# Sequence changes in a nanobody against a Roadblock/LAMTOR2 domain-containing protein

Target, a Roadblock/LAMTOR2 domain-containing protein from Actinomycetota: MLCSVMDAQQALADLTEISSQIQAAVIFDAKGKVTGSTLADPARAAGLVETASELLSAAEGLKSGNSELTQLEVATGEGSVFVVRDGATSILATTGSNPTVGLVFYDLKSALRSIKAKPTPARKPAARKKTAAASKKKTAARKPTTRKKPDAP

Starting binder, a nanobody (VHH): QVQLVESGGGLVQAGGSLRLACIASGRTDEIYVTAWFRQAPGKEREFVAAISGSVDLTYYGESVKGRFTISRDNAKNTVYLQMNRLKPEDTAVYFCAALTPRFGFGYSGDEKYFWGQGTQVTVSS

A model of the two together, with the target as the first chain:
Amino acid sequence: MLCSVMDAQQALADLTEISSQIQAAVIFDAKGKVTGSTLADPARAAGLVETASELLSAAEGLKSGNSELTQLEVATGEGSVFVVRDGATSILATTGSNPTVGLVFYDLKSALRSIKAKPTPARKPAARKKTAAASKKKTAARKPTTRKKPDAP
Amino acid sequence: QVQLVESGGGLVQAGGSLRLACIASGRTDEIYVTAWFRQAPGKEREFVAAISGSVDLTYYGESVKGRFTISRDNAKNTVYLQMNRLKPEDTAVYFCAALTPRFGFGYSGDEKYFWGQGTQVTVSS
Repeated sequence: MLCSVMDAQQALADLTEISSQIQAAVIFDAKGKVTGSTLADPARAAGLVETASELLSAAEGLKSGNSELTQLEVATGEGSVFVVRDGATSILATTGSNPTVGLVFYDLKSALRSIKAKPTPARKPAARKKTAAASKKKTAARKPTTRKKPDAP
Repeated sequence: QVQLVESGGGLVQAGGSLRLACIASGRTDEIYVTAWFRQAPGKEREFVAAISGSVDLTYYGESVKGRFTISRDNAKNTVYLQMNRLKPEDTAVYFCAALTPRFGFGYSGDEKYFWGQGTQVTVSS
């Protein structure tokens, strides 16, 4: 079993590379442990997990039958929050106003699927080098130079 | 709004322990995450630990994992930071901070923590 934290962080790097609409995202397990985050501030990542937990709990109370809730979106005038759950792994993402909802869900589901698709050792040789994905992540590295000064109110 | 008061700081020898408390008042039902940060002179503020408001998930900075424990007593509106096996490198002003329910919706980094005034922790060798 490979390290899930590394897979989750890579999935988020890929997600932010392809999606212009996603502002923040966190991936967490069934216990709520953050396994990947686009946020440098761990407390803010924890807050997004709290938000996801409350939204999922409220939505579970509204559905009828025994179908498992797998996704939700909450739209506000300030933006939207998306939650997708796939087995023991979940992702929450935020967007601004008027996102392309279907595309956001597609991108989030794709990110979760990439984490669940554990590579087999037989596919490890040369044909499955993820160096190109790491290179794209390095190209996007300029984004960490902003928003590092959270001033006290 | 929310007001936070820290206590429990002081001087301690290396290897010792301290327990910080962060007492919240005001609209405490709006707090989603309570966190501890610390800042040593001349350094950037560093995340120490956080505890979520409703699911009791805990998070720790790498430099304190296994030594510090964050916990909550909802009856007292108090979050504790138990600091064990203290090192001189733990010397800093420790700040309690609270996040409210506005974070996560359209958040651009402008939403504020509510901050306490800080409590000094000094670890002598």

Residues are numbered sequentially along each chain, not by an antibody scheme. Every structure and every effect on binding described here is computed, not measured by experiment.

The site on the target centers on a helical stretch, P42 to E54, with loop residues K31 to V34 and D41 beside it and strand residue V81 nearby. It mixes small nonpolar residues (A43, A46) with charged ones (K33, R44, E50). In the starting model, binder CDR1 and CDR2 cover A43, A46, E50 and the G32 loop, while CDR3 reaches D41, R44 and T51. Each variant below is compared with the parent, the best design so far, and replaces it only if predicted to bind better.

## 1. S52H

Of the parent and the S52H variant, the parent is by far the better predicted binder. S52, in CDR2, rests against target E50. With H52 the model settles on no reliable placement, so no replacement contact can be described. Histidine is much larger than serine, and its bulk may not fit here.

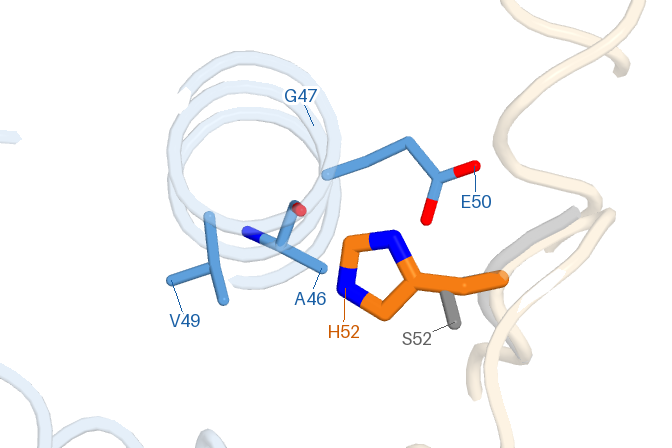
S52H laid onto the parent's pose, with the old side chain in gray, the new one in orange and target residues, including A46 and E50, in blue. Throughout, dashed lines are the polar contacts of just the one model drawn; the text counts only contacts that most of the models share.

## 2. Y113G

Upon Y113G, the complex with the target is predicted to form far less readily. In the parent, CDR3 residue Y113 hydrogen-bonds to target D41 and packs against D41 and A43. Glycine has no side chain to do either, which probably accounts for the loss; the variant's pose is itself uncertain.

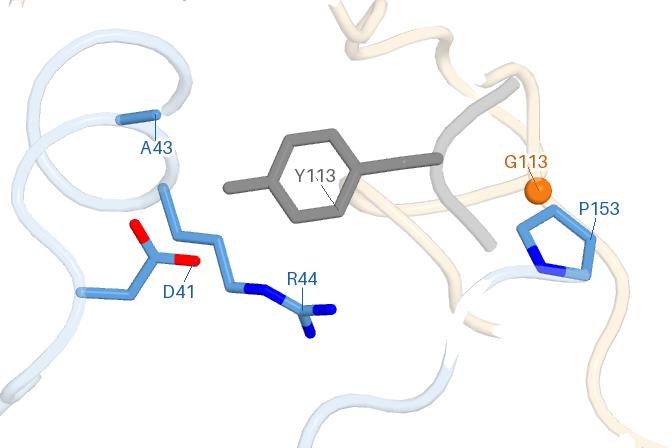
Y113G laid onto the parent's pose, near target residues D41, A43 and R44.

## 3. Y59G

The Y59G change is predicted to hurt binding severely. Y59, in CDR2, packs on target V34 and A46, and its side chain hydrogen-bonds to the backbone of G32. Glycine gives up both the packing surface and the polar group, and the model finds no dependable pose. The missing bulk is a likely reason.

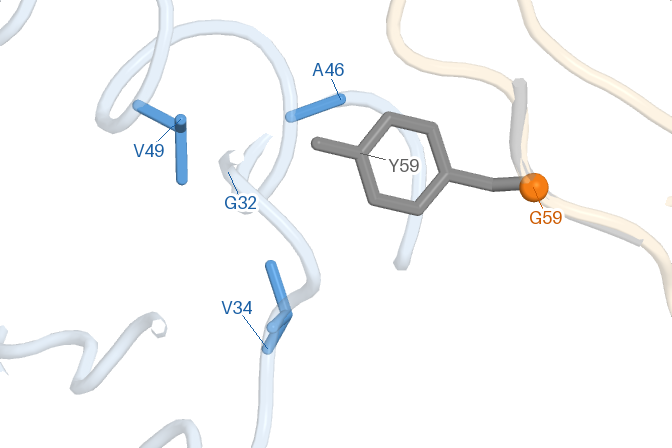
Y59G laid onto the parent's pose, near target residues G32, V34 and A46.

## 4. F105M

On our reading, F105M is a non-event for predicted binding. F105, in CDR3, packs on target T51, V74, T76 and V81. M105 keeps T51 and V81, gives up V74 and T76, and picks up L55. Both side chains are large and nonpolar, which may be why the exchange is tolerated.

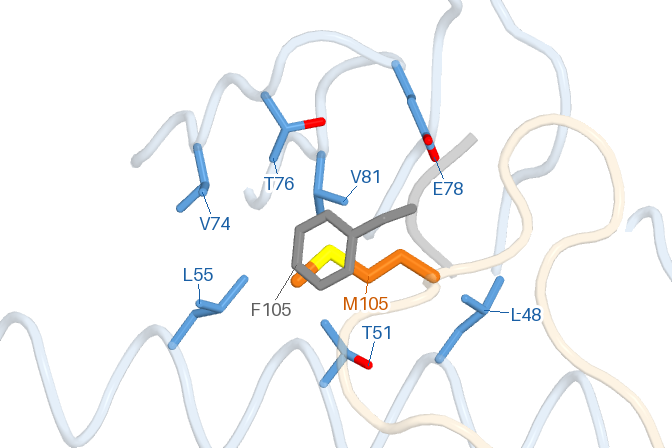
F105M near target residues T51, L55, V74 and V81.

## 5. L99N

Of the parent and the L99N variant, the parent is again the better predicted binder, by a large margin. L99, in CDR3, lies against target R44. N99 has no trustworthy modelled position. Asparagine is polar and offers less nonpolar surface, a plausible cause of the loss.

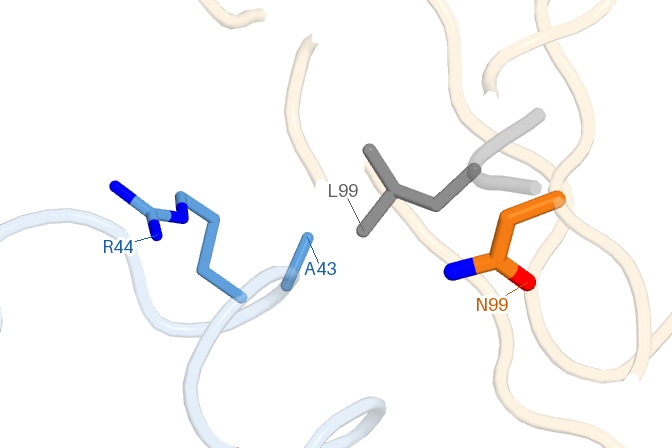
L99N near target residues A43 and R44.

## 6. Y59F

Upon Y59F, the complex is predicted to form as readily as before. F59 loses the side-chain hydrogen bond to the backbone of G32 but still packs on target V34 and A46, and adds V49. Elsewhere, the backbone hydrogen bond from binder E111 to R44 disappears, and two like-charge pairs draw close: binder K65 with target K33, and binder D110 with target E78. The retained ring packing may offset these losses.

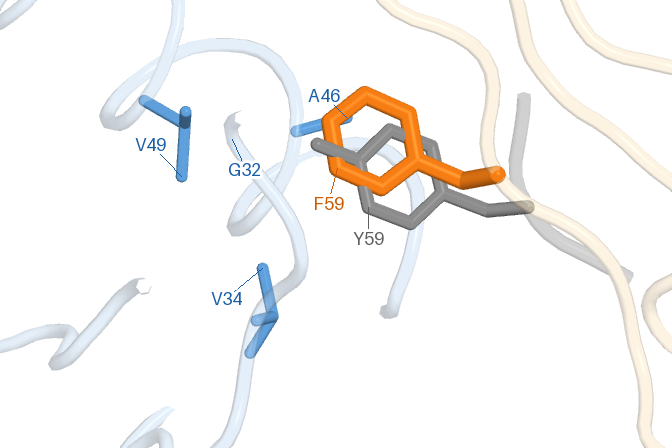
Y59F near target residues G32, V34, A46 and V49.

## 7. Y59M

The Y59M change is predicted to be neutral for binding. M59 also lacks the hydrogen bond to G32, yet it packs on target V34, P42 and A46. Other binder residues gain contacts: L57 with V49, F103 with E54, and the Y107 side chain with the backbone of S80. Together with the glycine and phenylalanine variants, this suggests that position 59 needs bulk more than a hydroxyl group.

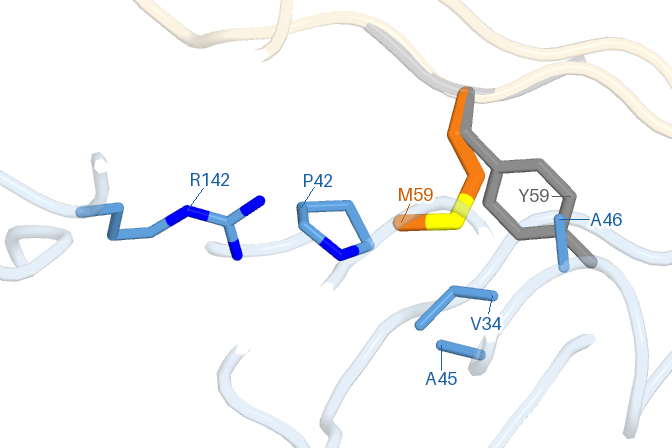
Y59M with the parent laid onto the new pose, near target residues V34, P42 and A46.

## 8. Y113W

On our reading, Y113W is a loss for predicted binding, though a less drastic one than Y113G. Tryptophan keeps an aromatic ring but is larger than tyrosine and lacks its hydroxyl group. The parent's contacts with target D41 and A43 have no confidently modelled counterpart. Size, the missing hydroxyl, or both could be responsible.

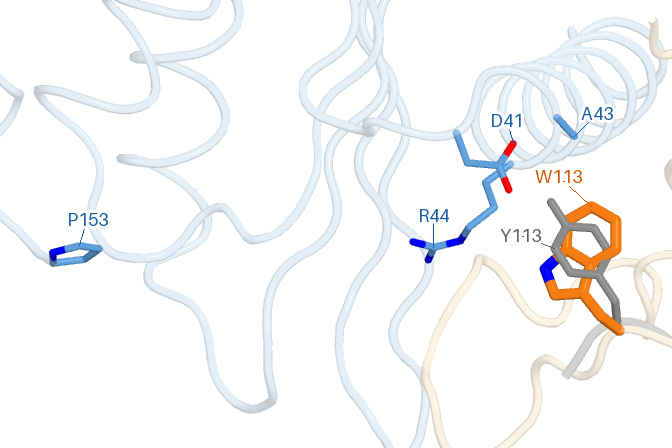
Y113W near target residues D41, A43 and R44.

## 9. S52T

Of the parent and the S52T variant, the variant is the better predicted binder, and it becomes the new parent. T52 still packs on target E50, and it adds packing on A46 and a hydrogen bond to E50. The backbone hydrogen bond from binder E111 to R44 is lost. Threonine stays small and polar while adding a methyl group, which probably suits this spot between an alanine and a glutamate.

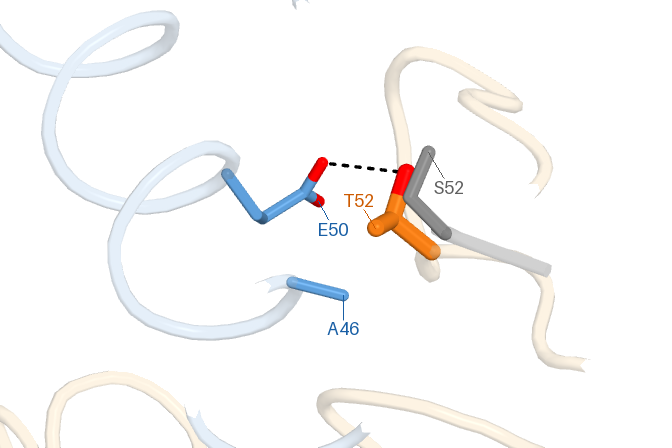
S52T near target residues A46 and E50.

## 10. V33W and V55I

Upon V33W with V55I, the complex is predicted to form far less readily. In the S52T parent, V33 in CDR1 packs on target A43, and V55 in CDR2 makes a backbone hydrogen bond to E50. Neither new residue has a reliable modelled placement. Tryptophan's bulk beside A43 is one possible cause, but the two changes were made together and neither can be singled out.

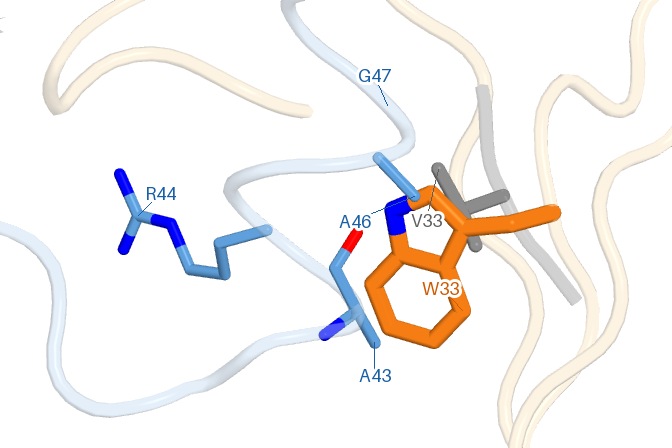
V33W near target residues A43, R44 and A46.

## 11. V55G

The V55G change is predicted to hurt binding. The backbone hydrogen bond from position 55 to target E50 is gone, as are T52's contacts with A46 and E50 and the S54 hydrogen bond to E54. In exchange, Y32 packs on T51 and hydrogen-bonds to E54, and Y107 packs on T94. The losses within CDR2 may outweigh these gains.

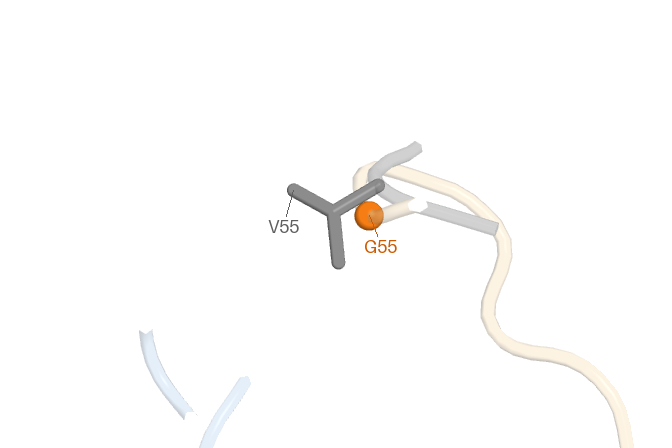
V55G with the parent laid onto the new pose, in a region with no target residue close enough to draw.

## 12. K112N

On our reading, K112N is a gain for predicted binding, and it joins S52T in the parent. Position 112, in CDR3, has no steady target contact before or after. Elsewhere, Y32 gains packing on target T51 and a hydrogen bond to E54, and L57 packs on K33. T52 loses its contacts with A46 and E50, and S54 its backbone hydrogen bond to E50. The contacts do not explain the gain: the same new Y32 contacts accompany V55G, which is predicted to be worse.

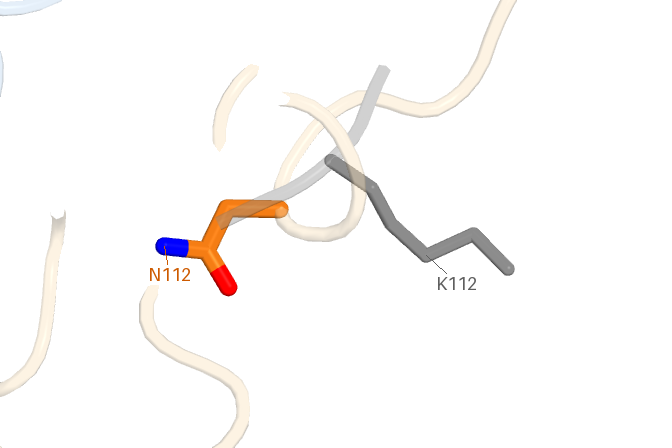
K112N, with no target residue close enough to draw.

## 13. L57R and Y107I

Of the parent and the variant carrying L57R with Y107I, the parent is the better predicted binder. L57, in CDR2, packs on target G32 and K33. R57 keeps G32, hydrogen-bonds to the backbone of K31 and forms a salt bridge with E50. In CDR3, Y107 loses its backbone hydrogen bond to R44, and I107 only grazes T94. Contacts from Y32 to T51, V33 to A46 and the T58 backbone to K33 also vanish, while F47, Y59 and L99 gain some. Arginine's positive charge near K31 and K33 may be unfavorable, but the paired changes leave this unresolved.

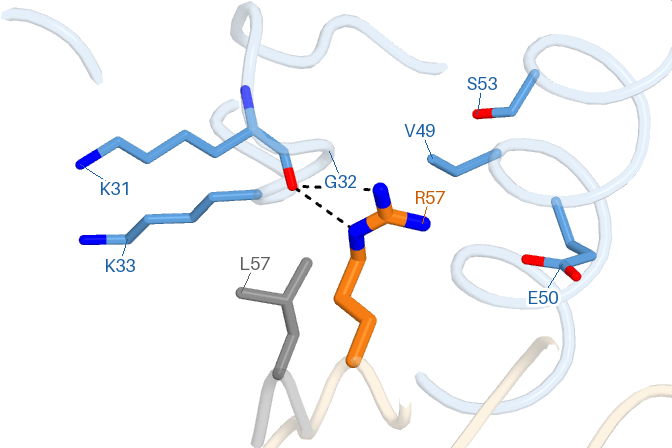
L57R near target residues K31, G32, K33 and E50.

## 14. A35I

Upon A35I, the complex is predicted to form far less readily. A35, in CDR1, makes only marginal contact with target A43, whereas I35 packs firmly on it. Nevertheless, L57 and Y59 lose their packing on K33, and T58 its backbone hydrogen bond there. The larger side chain may crowd the interface, costing more than its own contact returns.

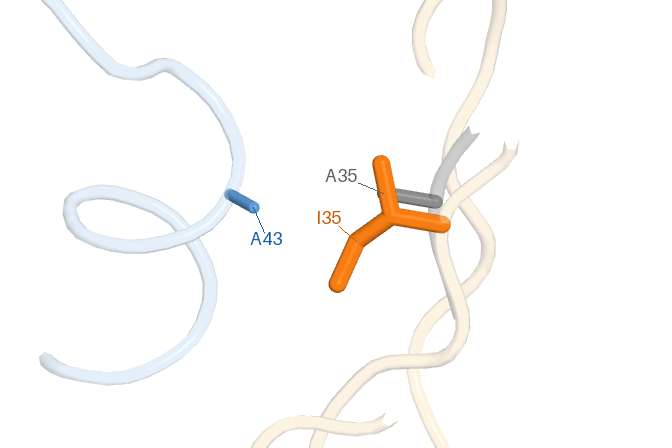
A35I near target residue A43.

## 15. A50D

The A50D change is predicted to hurt binding severely. A50, in CDR2, packs on target A43. D50 instead touches A40, and the whole binder adopts a different pose. Replacing a small nonpolar side chain with a charged one beside an alanine is a likely reason.

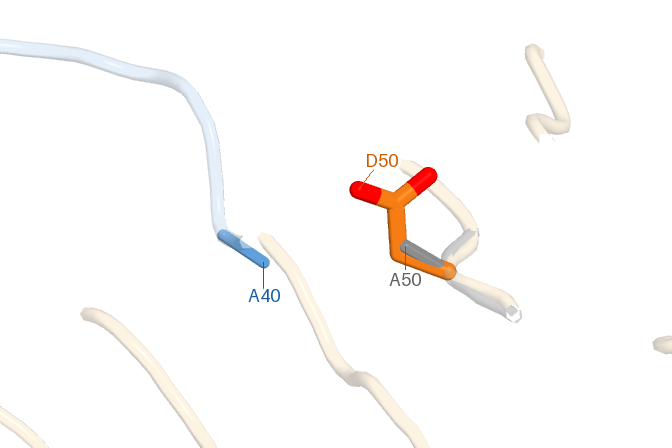
A50D with the parent laid onto the new pose, near target residue A40.

## 16. L57N and S108R

On our reading, L57N with S108R is a gain for predicted binding, and both changes are carried forward. N57 keeps packing on target K33, and its side chain hydrogen-bonds to the backbone of K31 and G32. In CDR3, S108 grazes R44, while R108 has no steady contact. L99 regains packing on R44 as Y107 loses its backbone hydrogen bond there. Asparagine's polarity may suit the exposed backbone of the loop, but no variant separates the two changes.

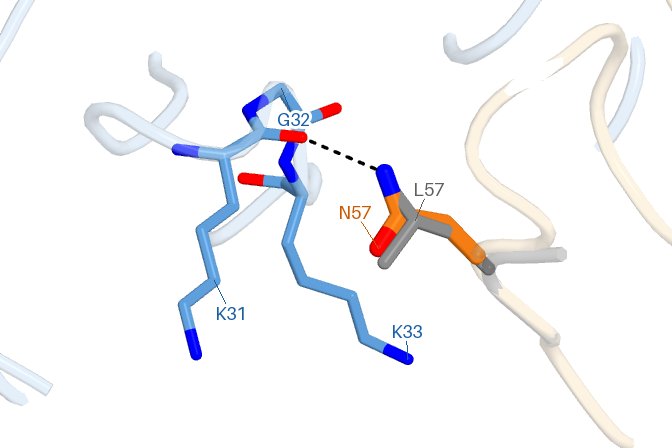
L57N near target residues K31, G32 and K33.

## Final design

The best design carries S52T, K112N, L57N and S108R, and is predicted to bind far better than the starting nanobody: QVQLVESGGGLVQAGGSLRLACIASGRTDEIYVTAWFRQAPGKEREFVAAITGSVDNTYYGESVKGRFTISRDNAKNTVYLQMNRLKPEDTAVYFCAALTPRFGFGYRGDENYFWGQGTQVTVSS

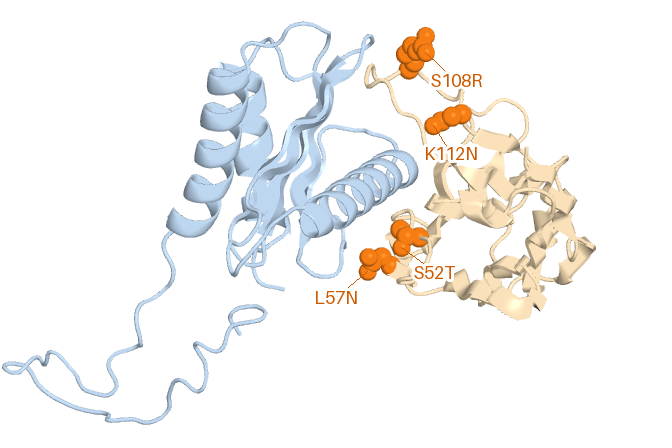
The whole final complex, with the target in pale blue, the binder in pale orange and the changed side chains as orange spheres.

## What this target wants from a binder

In CDR3, the predictions favor tyrosine at 113, facing D41 and A43; neither glycine nor tryptophan replaces it. Position 99 favors leucine over asparagine against R44, and position 105 accepts either phenylalanine or methionine near T51 and V81.

In CDR2, position 59 needs a sizable side chain over V34 and A46: tyrosine, phenylalanine and methionine are predicted to perform alike, and glycine fails. Position 52 favors small and polar, with threonine ahead of serine and histidine far behind. Position 50 favors alanine over aspartate beside A43, and position 55 favors valine over glycine. At 57, by the K31 to K33 loop, asparagine looks promising and arginine less so, though both were tried only alongside a second change.

In CDR1, alanine is preferred to isoleucine at 35. Tryptophan at 33 is doubtful, having been tried only with V55I. Asparagine at 112 is favored over lysine without touching the target, a reminder that contacts alone do not account for every predicted effect.

What the predictions advise against is extra bulk at 35 and 52, charge at 50, and loss of the side chains at 59 and 113.